# Shaping a minibinder against a DUF484 family protein

The surface covered by this binder lies across helices of a DUF484 family protein from Alphaproteobacteria. It mixes aliphatic and aromatic side chains with polar ones, including a histidine, glutamines and a glutamate.

Target sequence: MLSKKISLKQVEEYLRNNPDFFLNNPDILNSMKFPLSSNKECNETNNQVISFKDWLINNLKDKQKSIIENAKHNYFTQKKVHDAVISIIFKGKKDLFEFINNELPSFFDLAIINVITSKEDVSKEYGLIYASEEKINKVYNNNESLIMDAADESLGFYDEMNLKIYSNAIFSLKKEIFNSQSLLVFASKDRQFLTNRAFDLILFLSKIVQQRMKELQIGQ

Starting minibinder: MRSQIEIVIEHAREVARALARAGGESALIVIEYNIDYLRRTYGDDAEEAVRIYEEAADIIRSQ

Predicted complex (target, then binder):
């Protein structure tokens, strides 16, 4: 009979500090009980346990399924990106913003992709969002900088869209495009831009759109 | 049955041809991104796809 009881935390710490414990004590695994699956919701209503061997097989199967699903997702995402960028670089002056505004958002499950300019004539010509220089300057940073954060409703960029925008990515276009500060925005009704997971992709798309606008002499 | 890398290589040929026809700096930016993506995602397995894009870039730069 033990004179002292061992806490769960002490057991966890011992096993973390002694990773060869089961190598040196393999018979213990044969008497241990393991959960049926990695899906913990099932354990509340079903008290199923399995052997170590079966547990290991199930975990390897689950890991294999996860790897396969990740590979399929990566391929599909890559194809969508390629389809989008090929469309951008082949669009002409009039068709570019029709594609960016009306089709490109659905490629990436976004609500809005557009340019914000203080040039009212350019805004009307290409269907861009108009905003005052003052409002643009509040968020404009260095040329080609990208900021991803919660959308600031006080700026009013999306007021005419009648959509509730939760987060956005804002790319500061090179000043030479319109001879003024202007923005390329990617707006989401979701938390998508509260993390930096999409940063590299959005930066890439922003640079492609900016370069195509330059090639087509948009705003000149 | 085709492996995933073989599909990636065939896709790279199609995209690289389109980029070489389009030309310009926008096509070079796409090529640079695609090469970086391939190296990060597939490592050495993507070497042939990378070469396809590098050849397209050389064609574009020679224009």
């Amino acid at each position: 009979m033990l004179s002292k009881k061992i806490s769960l935390k002490q057991v966890e710490e011992y096993l973390r500090n002694n990773p060869d414990f089961f190598l040196n004590n393999p018979d213990i695994l044969n008497s241990m009980k393991f959960p049926l699956s990695s899906n913990k919701e099932c354990n509340e209503t079903n008290n199923q346990v399995i052997s170590f061997k079966d547990w290991l097989i199930n975990n390897l199967k689950d890991k294999q399924k996860s790897i396969i699903e990740n590979a399929k997702h990566n391929y599909f995402t890559q194809k969508k990106v390629h389809d989008a960028v090929i469309s951008i670089i082949f669009k002409g002056k009039k068709d570019l913003f029709e594609f960016i505004n009306n089709e490109l958002p659905s490629f990436f499950d976004l609500a809005i992709i557009n340019v914000i300019t203080s040039k009212e004539d350019v805004s009307k010509e290409y269907g861009l969002i108009y905003a005052s220089e003052e409002k643009i300057n509040k968020v404009y940073n260095n040329n080609e900088s990208l900021i991803m954060d919660a959308a600031d409703e006080s700026l009013g960029f999306y007021d005419e869209m009648n959509l509730k925008i939760y987060s956005n990515a804002i790319f500061s276009l090179k000043k030479e495009i319109f001879n003024s500060q202007s923005l390329l925005v990617f707006a989401s009704k979701d938390r998508q831009f509260l993390t930096n997971r999409a940063f590299d992709l959005i930066l890439f798309l922003s640079k492609i759109v900016q370069q195509r606008m330059k090639e087509l002499q948009i705003g000149q | 049955m085709r492996s995933q890398i073989e599909i990636v290589i065939e896709h790279a040929r199609e995209v690289a041809r389109a980029l070489a026809r389009a030309g310009g700096e926008s096509a070079l930016i796409v090529i640079e991104y695609n090469i970086d993506y391939l190296r990060r995602t597939y490592g050495d397995d993507a070497e042939e796809a990378v070469r396809i894009y590098e050849e397209a870039a050389d064609i574009i730069r020679s224009q």

All structures and binding outcomes here are a model's predictions, not measurements.

The binder has 63 residues, so every higher residue number below belongs to the target. Initially, binder helix 1 lies along Tyr75, His82, Ile86, Ile89 and Phe90, while helix 2 meets Gln78, His82, Val85 and the stretch from Phe204 to Glu215. Each variant is made from the current lead, the best design so far, and compared with it.

## 1. p.Ile29Val

Predicted binding is essentially unchanged. On helix 2, Ile29 touches the target's Ile208 and Gln211. The shorter valine reaches only Ile208, while binder Ala18 picks up Ile86. Reaching Gln211 from here seems dispensable, but the starting design remains the current lead.

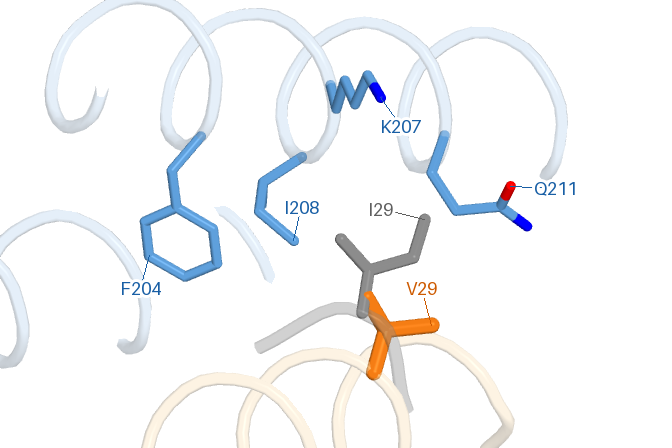
The p.Ile29Val site, with the old side chain in gray, the new in orange, and target Phe204, Lys207, Ile208 and Gln211 in blue. The close-ups each come from a single predicted structure, whose polar contacts are dashed; the description keeps to bonds found in a majority of the models.

## 2. p.Ile29Arg

This variant is a poorer predicted binder and is dropped. The model cannot place it reliably, so its contacts are unknown. A charged side chain may be a poor replacement for isoleucine against the target's hydrophobic Ile208.

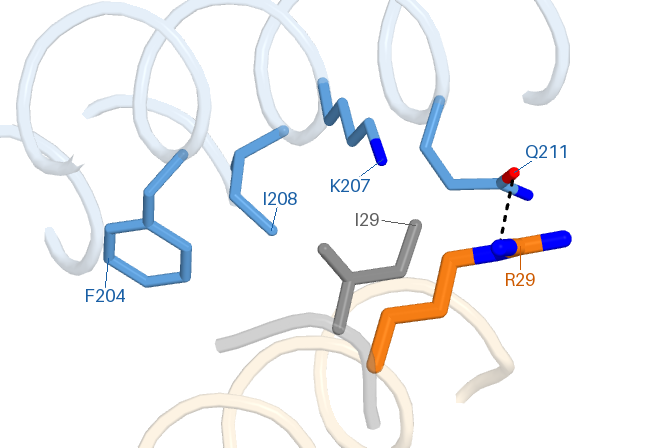
The p.Ile29Arg site beside target Phe204, Lys207, Ile208 and Gln211.

## 3. p.Asn34Glu

Predicted affinity holds about level. Like asparagine, glutamate at this helix 2 position rests against the target's His82 and hydrogen-bonds to it, so the added charge apparently contributes little. Asn34 stays.

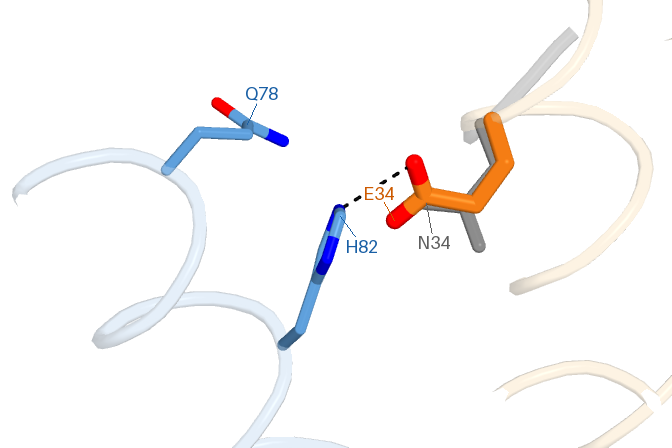
Target Gln78 and His82 around p.Asn34Glu.

## 4. p.Tyr37Phe

The substitution is predicted to be harmless, though it is not adopted. Either ring on helix 2 leans on the target's Gln78, suggesting that the tyrosine hydroxyl matters little in this design.

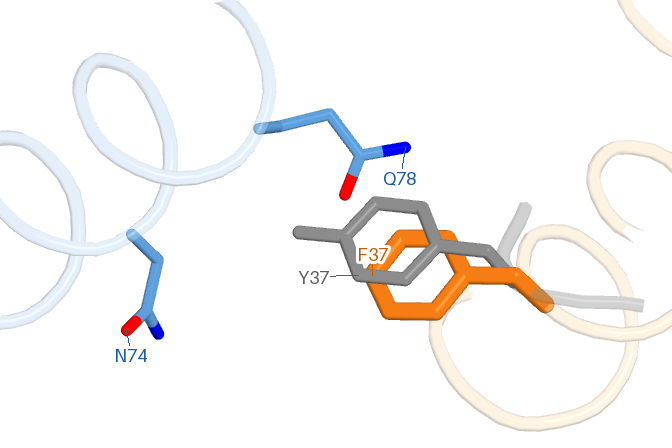
The p.Tyr37Phe site with target Asn74 and Gln78.

## 5. p.Glu25Asp

By the model, this variant is about as likely to bind, and Glu25 stays. Both acids on helix 2 touch the target's Gln211. The hydrogen bond to Glu215 comes from the binder's backbone, which probably explains why shortening the side chain is tolerated.

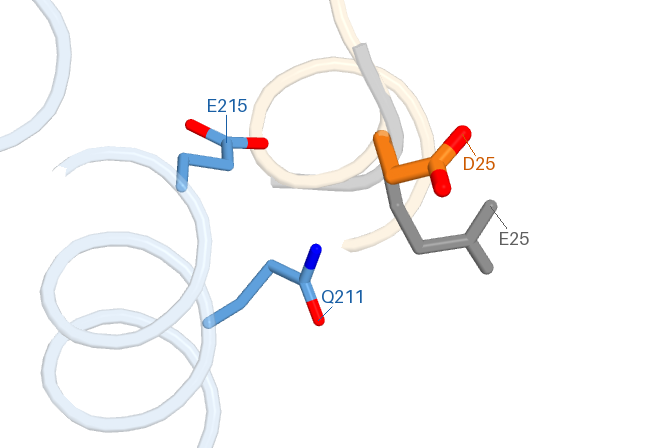
Target Gln211 and Glu215 beside p.Glu25Asp.

## 6. p.Ala22Tyr

Predicted affinity falls, and the variant is set aside. Ala22 on helix 1 nestles against the target's Ile89 and Phe90. With tyrosine there is no trustworthy arrangement to inspect, but a plausible reading is that the ring needs more room than this spot offers.

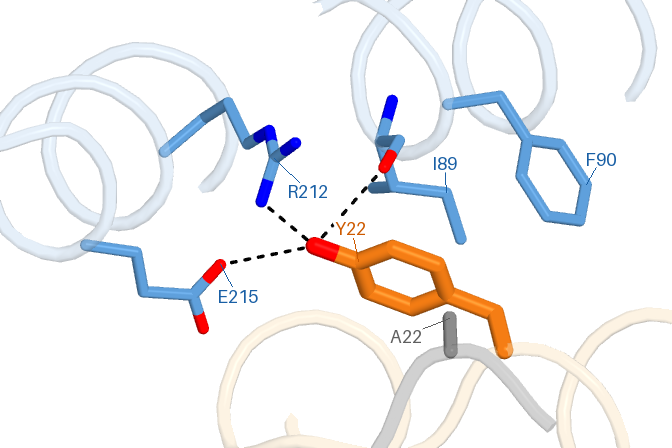
The p.Ala22Tyr site with target Ile89, Phe90, Arg212 and Glu215.

## 7. p.Gln4Leu

Predicted binding is improved. Near the start of helix 1, Gln4 only grazes the target's Ala71, whereas leucine settles against both Ala71 and Tyr75. A nonpolar side chain probably suits that methyl group and aromatic ring better than an amide does.

Elsewhere, binder Val15 gains contact with Ile86 as Leu19 loses its hold there, and Tyr37 hydrogen-bonds to the backbone of target Asn74. This variant becomes the current lead.

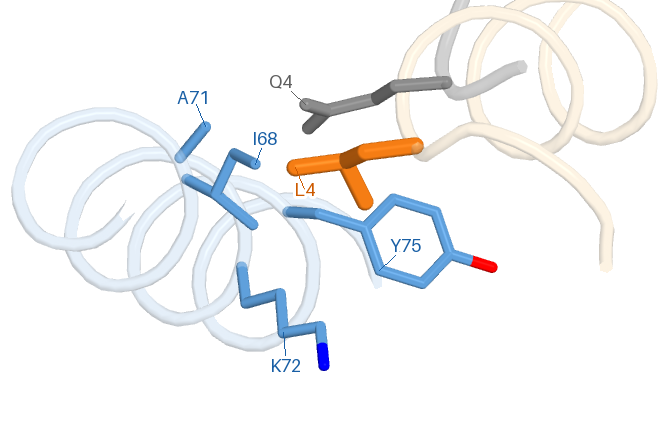
Target Ile68, Ala71, Lys72 and Tyr75 around p.Gln4Leu.

## 8. p.Asn34Ser

Predicted affinity rises sharply. Serine keeps the hydrogen bond to the target's His82 but no longer presses against that residue, and binder Arg21 gains contact with Phe90.

Since asparagine and glutamate behave alike here, size is a reasonable explanation: a small hydroxyl side chain may satisfy the histidine while letting the helices seat more comfortably. Ser34 joins Leu4 in the current lead.

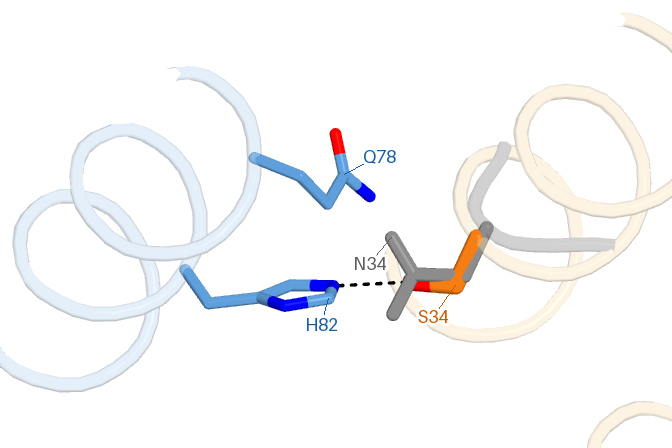
The p.Asn34Ser site with target Gln78 and His82.

## 9. p.Glu25Arg

Predicted binding barely moves, so the substitution is not kept. Arginine preserves the contact with target Gln211 and the backbone hydrogen bond to Glu215, although binder Arg21 slips off Phe90. Tolerance of a charge reversal again suggests that the backbone matters most here.

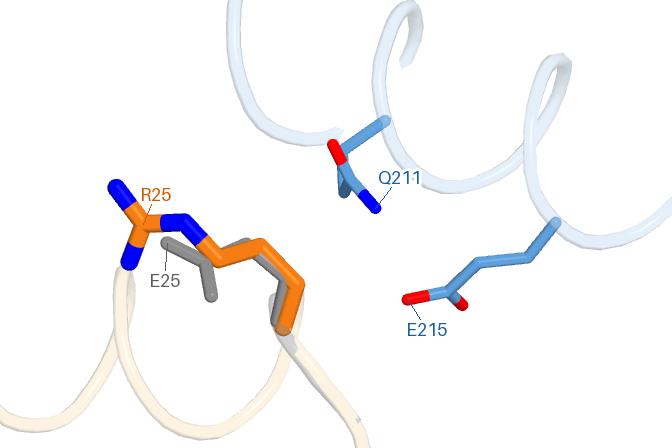
Target Gln211 and Glu215 beside p.Glu25Arg.

## 10. p.Ile7Leu, p.Ile29Met and p.Tyr37Phe

Together, these make a better predicted binder. Leu7 stays on the target's Tyr75. The flexible Met29 keeps Ile208 and Gln211 while trading Phe204, which Ile29 touches by this stage, for Lys207. Phe37 cannot hydrogen-bond to the Asn74 backbone, but lies against Asn74 and Gln78.

Binder Val8 also replaces His11 against Tyr75, and Tyr33 gains a hydrogen bond to target Gln78. No single substitution can take the credit, and all three are carried forward.

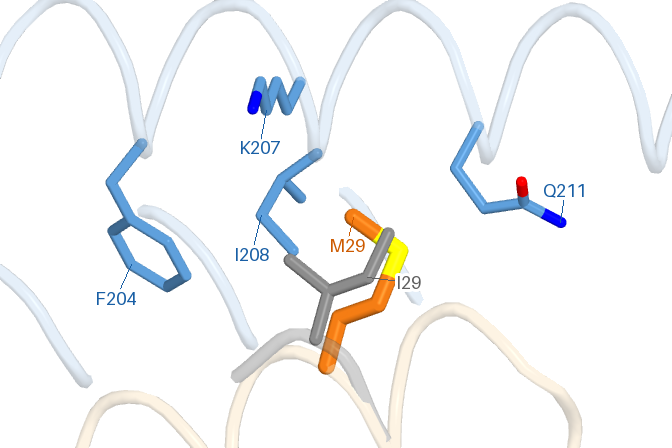
The p.Ile29Met site with target Phe204, Lys207, Ile208 and Gln211.

## 11. p.Val30Ile

This substitution is predicted to be neutral. Val30 on helix 2 sits among the target's Val85, Phe204 and Ile208, and isoleucine also reaches Ile89. The hydrophobic patch seems adequately filled by valine, which stays.

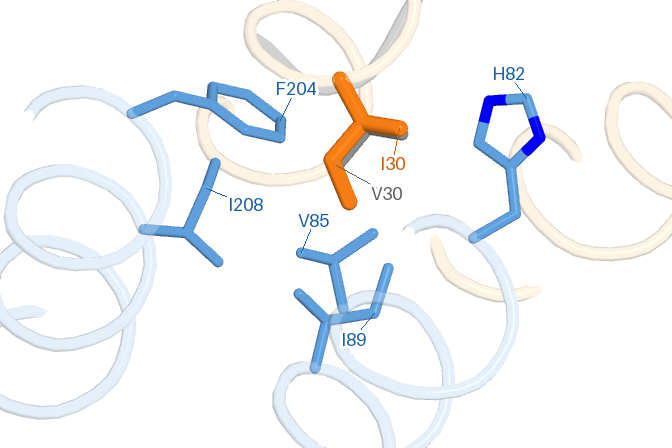
Target His82, Val85, Ile89, Phe204 and Ile208 around p.Val30Ile.

## 12. p.Leu7Ile, p.Ala18Lys and p.Glu25Arg

Predicted affinity is much the same, and none of these is kept. Ile7 still meets the target's Tyr75, and Lys18 on helix 1 touches Ile86 as alanine does, perhaps through its hydrocarbon stem. Arg25 retains Gln211 but loses the backbone hydrogen bond to Glu215, so even that bond appears expendable in this combination.

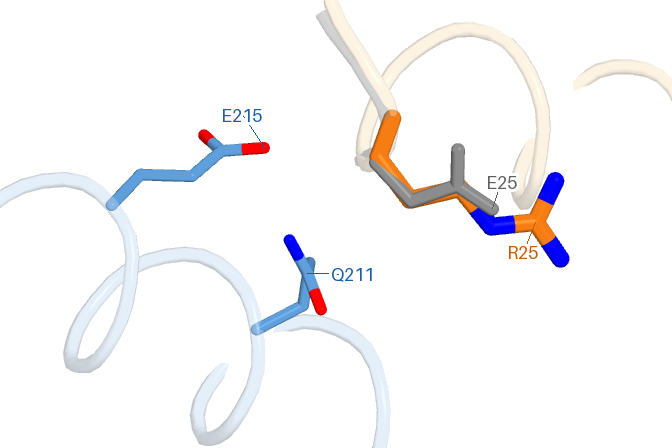
The p.Glu25Arg site with target Gln211 and Glu215.

## 13. p.Arg21Phe, p.Met29Thr and p.Val30Met

By the model, this variant is far less likely to bind, and it is discarded. Phe21 engages the target's Phe90, which arginine only brushes. Thr29 keeps Ile208 and gains Phe204 but gives up Lys207 and Gln211. Met30 leaves Ile208 and extends to His82 and Ile86, while binder Ala18 loses Ile86.

A shorter residue beside a longer one may upset the seating of helix 2, though their effects cannot be separated from each other or from that of Phe21.

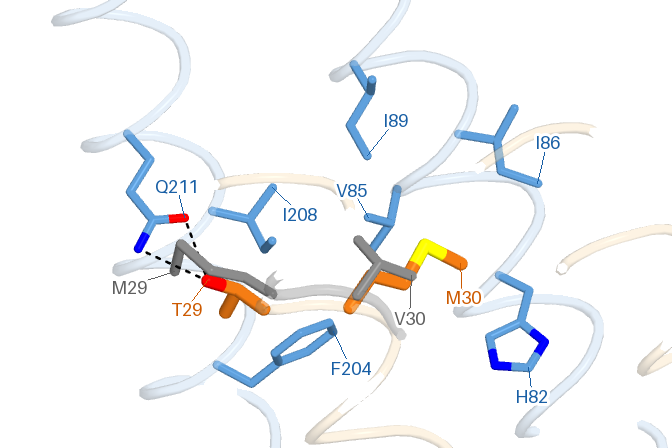
The p.Val30Met and p.Met29Thr sites among target His82, Val85, Ile86, Phe204, Ile208 and Gln211.

## 14. p.Leu4Glu, p.Leu7Ile and p.Ser34Asp

Predicted binding is greatly reduced, and the current lead stands. Glu4 keeps the target's Ala71 but loses Tyr75, which Ile7 still touches. Asp34 hydrogen-bonds to His82 and also presses against it, as asparagine does. Binder Val8 leaves Tyr75, and Tyr33 parts from Gln78.

Placing acids at two previously improved positions plausibly undoes those gains, but this variant does not isolate a cause.

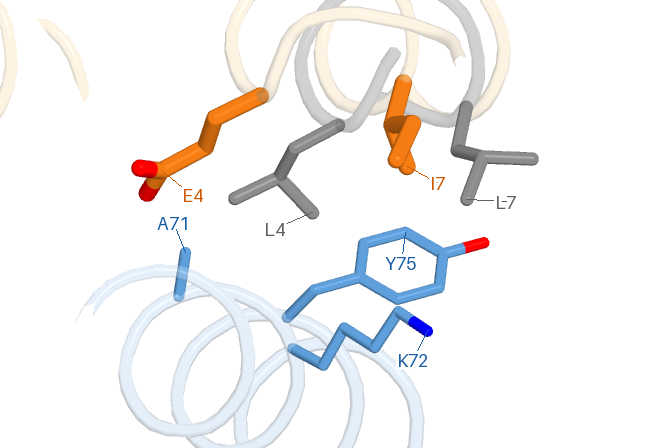
Target Ala71, Lys72 and Tyr75 around p.Leu4Glu and p.Leu7Ile.

## 15. p.Tyr53Arg

The substitution is predicted to be very harmful and is rejected. On helix 3, both side chains merely skim the target's His82, so direct contact does not explain the result. Binder His11 does lose its hydrogen bond to His82, hinting that Tyr53 supports the interface from behind.

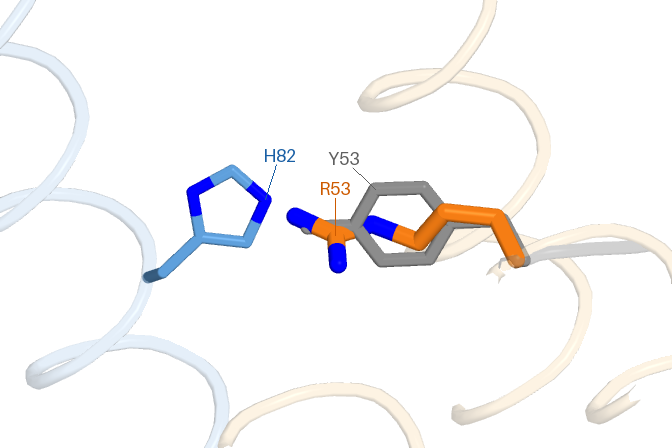
The p.Tyr53Arg site with target His82.

## 16. p.Phe37Arg

Predicted binding is about unchanged, and Phe37 stays. Arginine keeps the target's Gln78 but lets go of Asn74, while binder Met1 and Thr41 pick up Ile68 and Ala71, respectively. A long side chain seems able to stand in for a ring here.

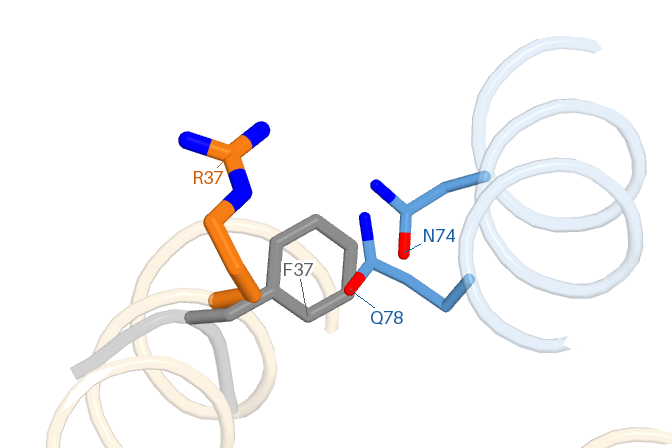
Target Asn74 and Gln78 beside p.Phe37Arg.

## 17. p.Leu19Tyr

The result is a poorer predicted binder, so Leu19 is retained. On helix 1, leucine lightly touches the target's Ile86 and Ile89. Tyrosine engages both, and also contacts and hydrogen-bonds to His82. Meanwhile, binder His11 loses its own bond to His82 and Tyr33 loses Val81, so the ring may displace interactions worth more than those it adds.

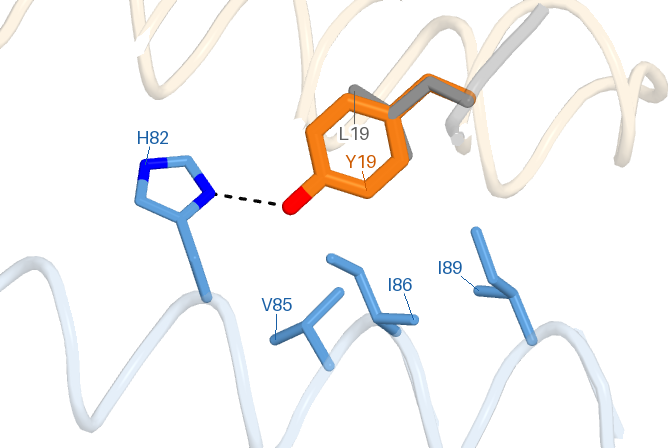
The p.Leu19Tyr site with target His82, Val85, Ile86 and Ile89.

## The best design

Variant 10 is the best overall and a far better predicted binder than the start, with a confidently modelled interface. It carries p.Gln4Leu, p.Ile7Leu, p.Ile29Met, p.Asn34Ser and p.Tyr37Phe.

Final sequence: MRSLIELVIEHAREVARALARAGGESALMVIEYSIDFLRRTYGDDAEEAVRIYEEAADIIRSQ

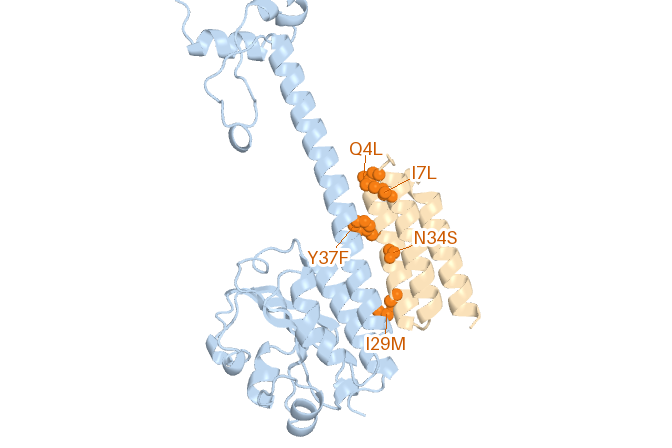
The final complex, with the target in pale blue, the binder in pale orange and side chains that differ from the start as orange spheres.

## What this target wants

On helix 1, the predictions favor nonpolar side chains around the target's Tyr75: leucine at position 4, supported by Val8 and leucine or isoleucine at 7. Further along, Val15 covers His82 and Ile86, and a small Ala22 suits Ile89 and Phe90.

At the target's His82, they favor hydrogen bonds from His11 and a small serine at 34. Helix 2 also does well with methionine, isoleucine or valine at 29 and valine or isoleucine at 30, against the patch around Ile208. Binder Ser26 and Tyr33 hydrogen-bond to Glu215 and Gln78, respectively, though neither is varied. Positions 25 and 37 accept quite different side chains.

The predictions argue against arginine at 29 or 53 and tyrosine at 19 or 22. They also disfavor the combinations containing acids at 4 and 34, or Thr29 with Met30. Added contact alone is a poor guide to predicted affinity, especially when it disturbs the hydrogen bonds around His82.